Interviewer: What is the target?

Designer: It is the ATP synthase epsilon chain from Mycoplasmatota, possibly just one domain. The site spans a face of strands, adjoining loops and a helical stretch.

Interviewer: Here is the target sequence: MKISVVTPHGELYNEDIDYVVVSSKMNGEFAILKDHIPIISSIDVGYVKMVRDEKELFTVVINGVVEHSNNIVNVIAQEAHVGLSKTSALDHLNTVREERLAENKRRNVDFAKAERELKKNIKDAKAGKM

The starting minibinder is: SEEEEEEESKKLYKKFRKIVNKIKKKLKKIEKDGGLDDEIKNKKIRILLSILKMLKRVFRDEKLSDERKEKFAKRLGRLIERVVEFEEANQ

How should I read the steps?

Designer: Structures and outcomes alike are model predictions, so experiments might disagree. Each step modifies the incumbent, the best design so far, and only an improvement replaces it.

Interviewer: What happens with F16R in binder helix 1 and F72M in helix 3?

Designer: The pair is predicted to be tolerated, without gain. R16 loses the contact with target F111. M72 lets go of target V6 but keeps T7, P8 and I76, suggesting that methionine can largely replace the ring.

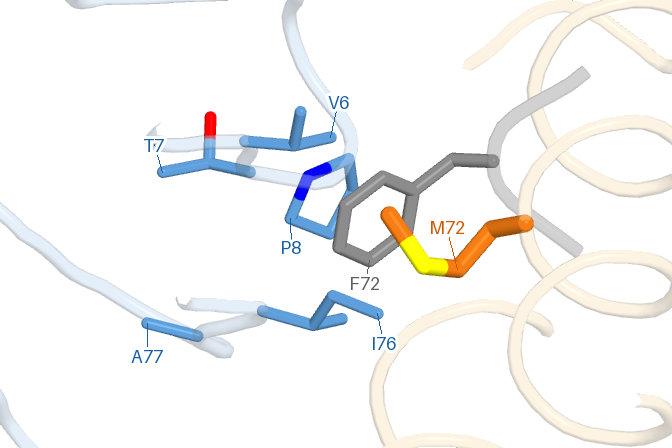
F72M beside target V6, T7, P8, I76 and A77, with the old side chain gray, the new one orange and target residues blue. These views use one predicted model apiece and draw its polar contacts as dashes; the discussion ignores those that don't recur across predictions.

Interviewer: And K53N in helix 2 with L76R in helix 3?

Designer: Predicted affinity decreases. The binder sits differently, and N53 loses target N63. L76 grazes target I76, whereas R76 grazes target L118. A charge may suit the nonpolar strand surface poorly, though either swap could be responsible.

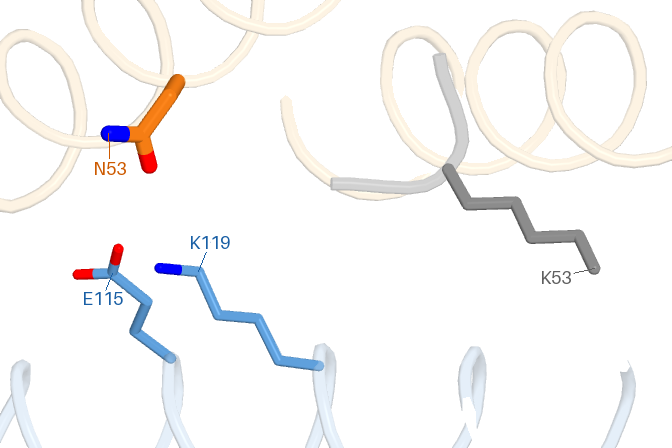
K53N near target E115 and K119, with the old binder overlaid on the new pose.

Interviewer: What about K71R and L79A, both in helix 3?

Designer: The calculation favors them, and this becomes the incumbent. Position 71 has no lasting contact either way. A79 gives up target V65 and only brushes I40 and I76. The binder shifts, bringing its I51 onto target V65 and its M54 onto target N63 and G64. The smaller side chain may let helix 2 settle better, but its effect is not isolated.

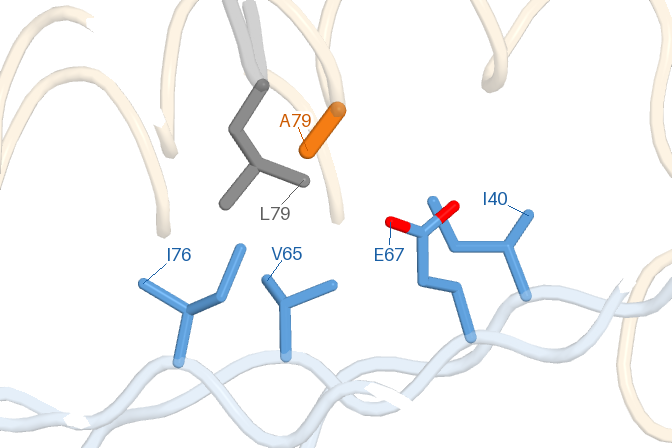
L79A with target I40, V65, E67 and I76.

Interviewer: How do L64Q, in the loop before helix 3, and L76E fare?

Designer: They are predicted to be severely damaging. In a different pose, Q64 trades leucine's fit against target P8 and H9 for glancing contact with H9 and R107, while E76 loses target I76. Both spots probably prefer nonpolar side chains.

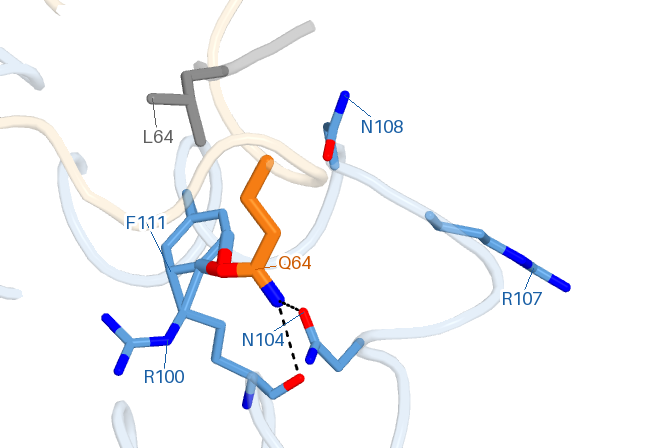
L64Q near target R100, N104, R107, N108 and F111, with the old binder overlaid on the new pose.

Interviewer: What of R46K in helix 2 with F72L?

Designer: Predicted affinity decreases sharply. K46 retains target M26. F72 spans target V6, T7, P8, I76 and A77, but L72 reaches only P8, so leucine seems too short for this patch.

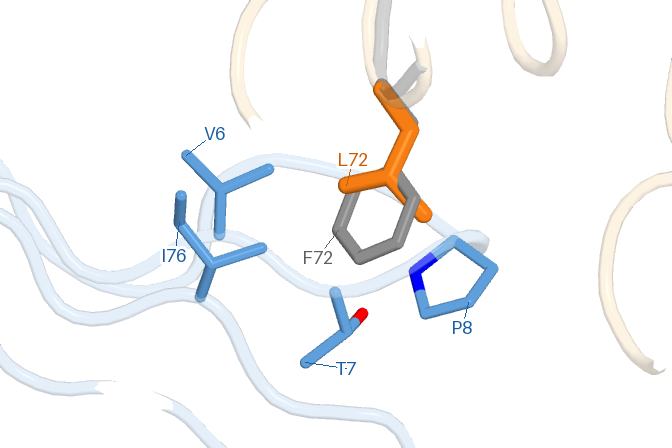
F72L with target V6, T7, P8 and I76, the old binder overlaid on the new pose.

Interviewer: And I47T in helix 2 with L76R?

Designer: The calculation strongly disfavors them. No reliable pose emerges, so the new contacts are unknown. In the incumbent, I47 rests on target I40 and S41, and L76 on target I76. Polar replacements plausibly spoil that packing.

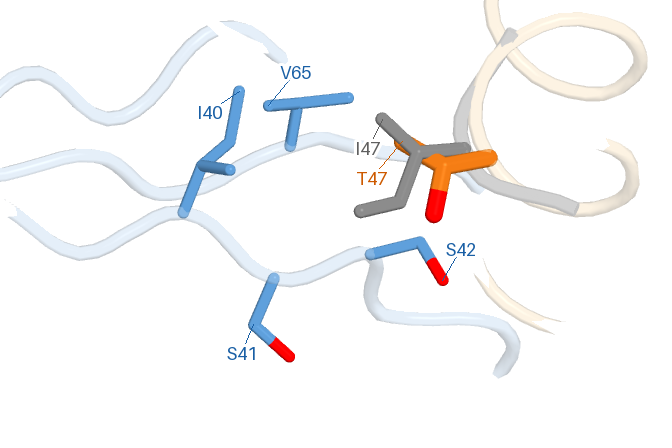
I47T with target I40, S41, S42 and V65, the variant overlaid on the earlier pose.

Interviewer: What about V83R in helix 3 and F86E in the tail loop?

Designer: They are predicted to be damaging. R83 keeps target I40 and adds a salt bridge to E67 and a hydrogen bond to S69. But E86 only skims target P38, where phenylalanine covers P38, I39, I40 and S69. That loss may outweigh the new polar bonds.

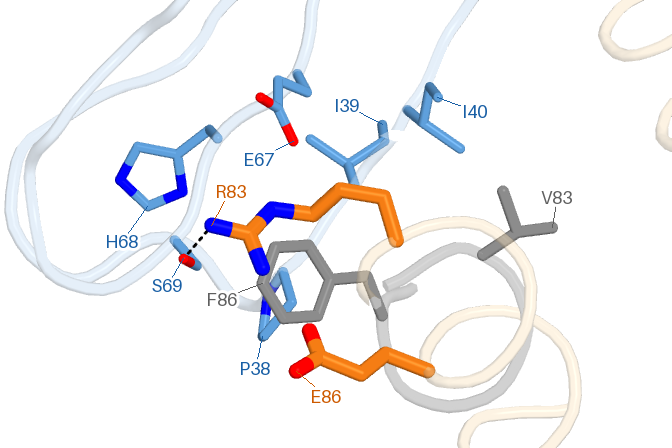
V83R and F86E with target P38, I39, I40, E67 and S69.

Interviewer: Suppose the swaps are R82Y in helix 3 and F86M?

Designer: Predicted affinity decreases. Y82 lies against target I40, E67 and S69 but cannot form arginine's salt bridge to E67. M86 holds target I39 and I40 while losing P38 and S69. Either loss could matter.

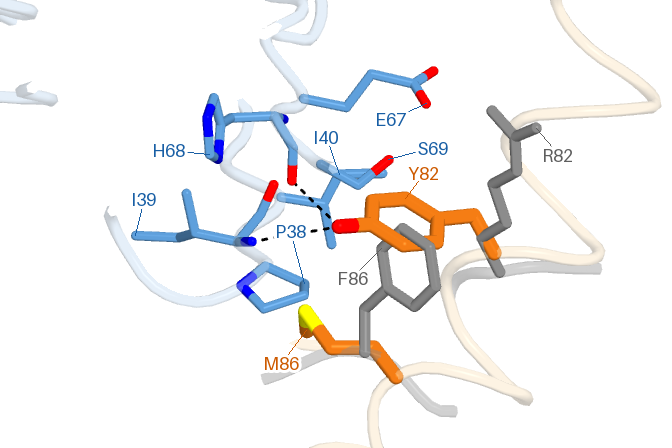
R82Y and F86M with target P38, I39, I40, E67 and S69, the old binder overlaid on the new pose.

Interviewer: How about I45V and S50M in helix 2?

Designer: Predicted affinity is about unchanged, so the incumbent stays. Position 45 makes no steady contact in either form. M50 exchanges serine's hydrogen bond to target N63 for packing across S42, D44, N63 and G64, while binder R46 loses target M26. Gains and losses may cancel.

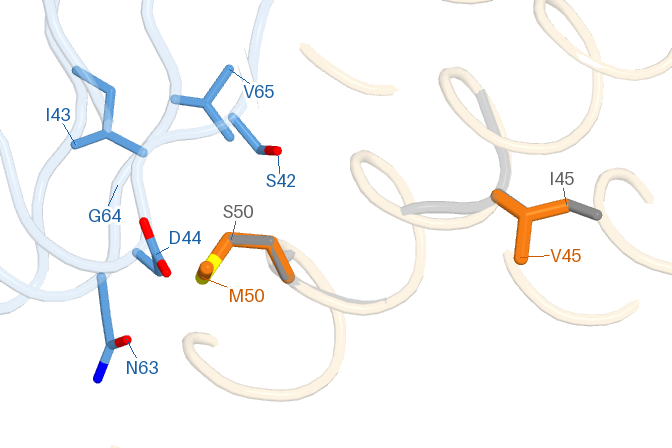
S50M and I45V with target S42, D44, N63 and G64, the old binder overlaid on the new pose.

Interviewer: And R68K in helix 3 with E88K in the tail?

Designer: These are predicted to be tolerated, and are not kept. K68 still touches target H9 without arginine's hydrogen bond to its backbone, and K88 drops a faint contact with target I40. Neither interaction appears essential.

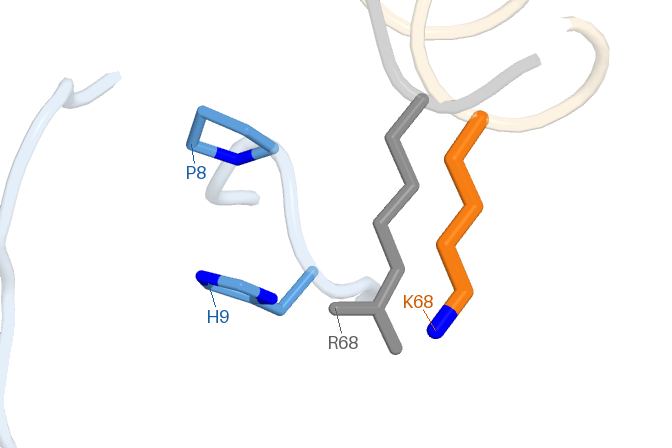
R68K beside target P8 and H9.

Interviewer: What does S50M do alongside R82H?

Designer: The combination is predicted to be advantageous and becomes the incumbent. M50 again spreads over target S42, D44, N63 and G64, while H82 replaces the salt bridge to target E67 with a hydrogen bond. Since S50M brings no gain with I45V, the benefit may come from histidine or from the pairing.

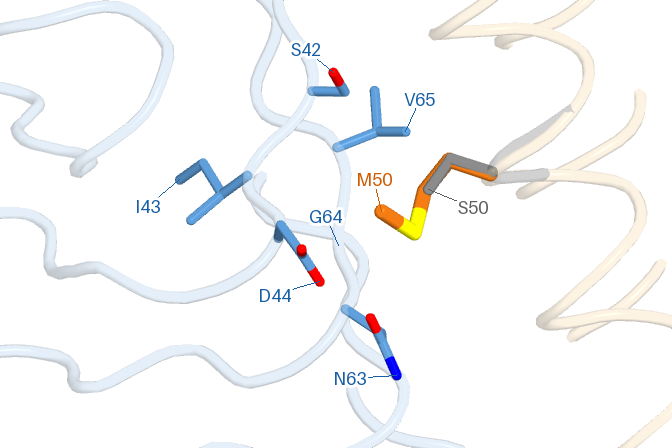
S50M with target S42, D44, N63 and G64, the old binder overlaid on the new pose.

Interviewer: What follows from M54L in helix 2 with F86I?

Designer: This step is disfavored by the calculation. L54 keeps target N63 and Q78 but loses G64, V65 and A77, and I86 loses target S69. Both remain hydrophobic, so reach and shape probably matter.

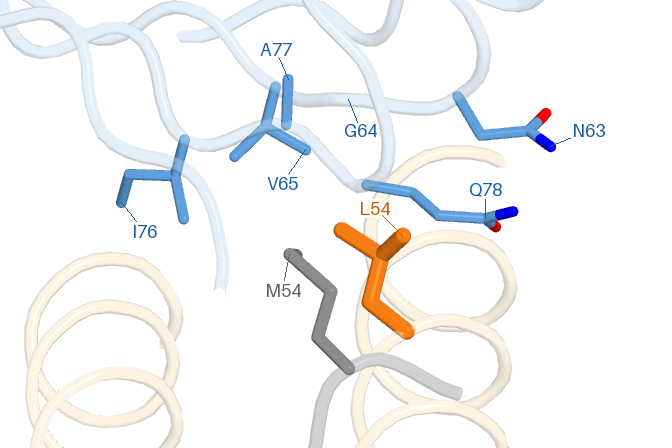
M54L with target N63, G64, V65, A77 and Q78.

Interviewer: And M50L with F59Y, both in helix 2?

Designer: They are predicted to be tolerated, leaving the incumbent in place. L50 preserves methionine's contacts except target D44, which seems sufficient. Y59 loses target I122 and A125 at little apparent cost.

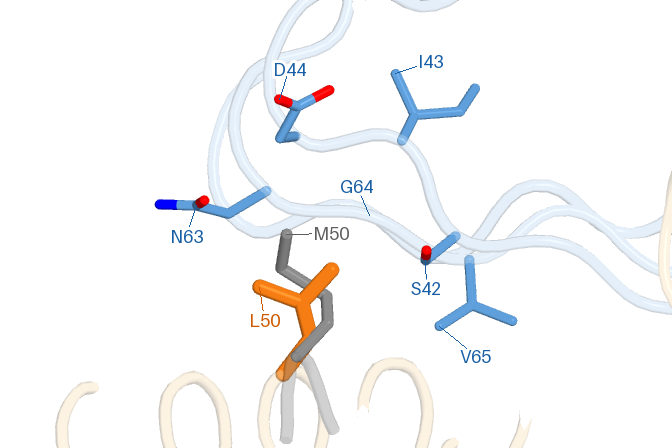
M50L with target S42, D44, N63 and G64.

Interviewer: How does R46N with R68K compare?

Designer: The calculation has no clear preference. Position 46 moves from brushing target S42 to resting on M26, and K68 again touches target H9 without the hydrogen bond. Both binder positions look permissive.

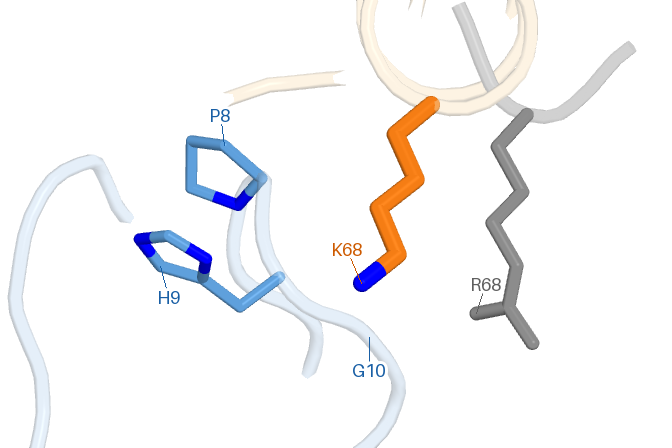
R68K with target P8, H9 and G10.

Interviewer: What about F72L with R75E, also in helix 3?

Designer: Predicted affinity decreases greatly, and the variant has no trustworthy pose. The incumbent's F72 covers target T7, P8, I76 and A77, while its R75 touches target V6 and hydrogen-bonds to N74. Leucine is again a suspect, but the charge reversal could contribute.

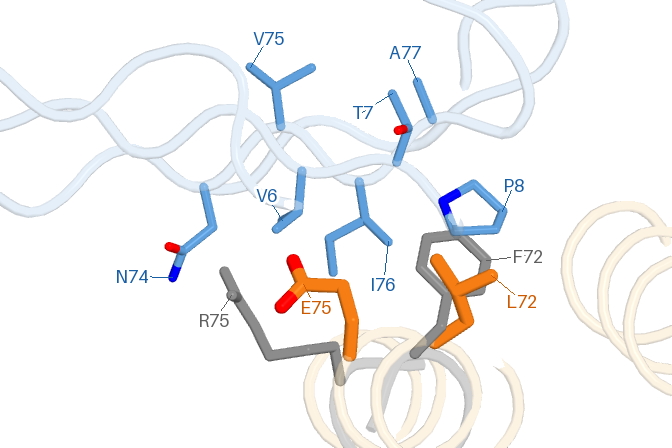
F72L and R75E with target V6, T7, P8, N74, I76 and A77, the variant overlaid on the earlier pose.

Interviewer: And R68K with H82K?

Designer: Predicted affinity holds about level, so neither is kept. K68 behaves as before, and K82 turns the hydrogen bond with target E67 into a salt bridge. Either kind of partner seems to suit that carboxylate.

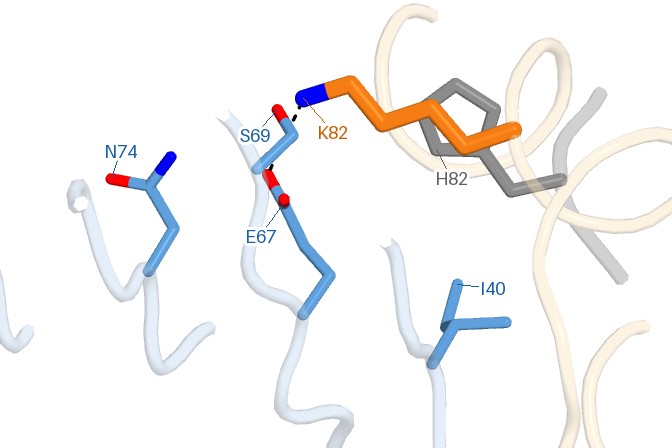
H82K with target I40, E67, S69 and N74.

Interviewer: What happens with V20S in helix 1 and A89E in the tail?

Designer: The pair is predicted to be damaging. S20 loses target L118 and E89 loses target F30, plausibly because polar groups suit those greasy partners poorly. As the pose shifts, binder E87 also loses its backbone hydrogen bond with target P38.

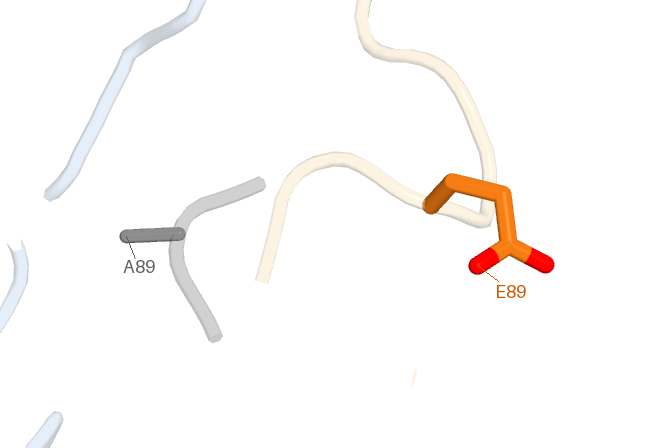
A89E, with the old binder overlaid on the new pose and no target residue near enough to draw.

Interviewer: Which design is best overall?

Designer: The one carrying S50M, K71R, L79A and R82H, which the calculation favors over the start and models with a confident interface: SEEEEEEESKKLYKKFRKIVNKIKKKLKKIEKDGGLDDEIKNKKIRILLMILKMLKRVFRDEKLSDERKERFAKRLGRAIEHVVEFEEANQ

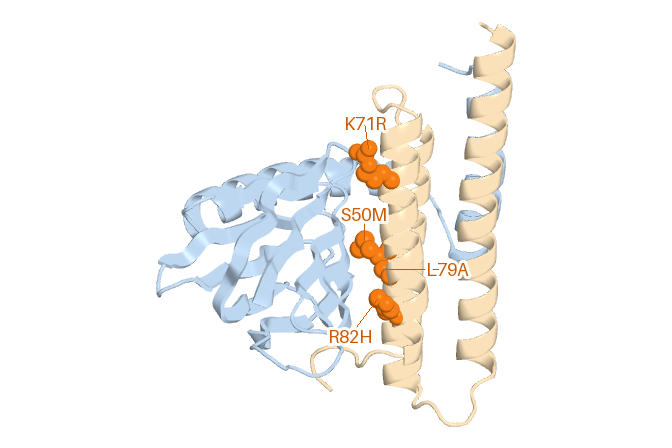
The final complex, with the target pale blue, the binder pale orange and side chains that differ from the start as orange spheres.

Interviewer: What does this target want from a binder?

Designer: The predictions favor broad nonpolar coverage of its strands and loops, though paired swaps leave individual roles uncertain. On the binder, that means phenylalanine or methionine at 72 over target P8 and I76, phenylalanine at 86 over target P38 to I40, and methionine at 54 reaching target V65 and A77. They also favor keeping binder V20, I47, L64, L76 and A89 nonpolar and retaining R75, with a small residue at 79, methionine or leucine at 50, and histidine or lysine at 82 facing target E67. Binder positions 46, 59 and 68 allow some latitude. The predictions argue against leucine at 54 or 72, replacing the ring at 86, and putting polar or charged groups on the hydrophobic contacts, even when a new salt bridge forms.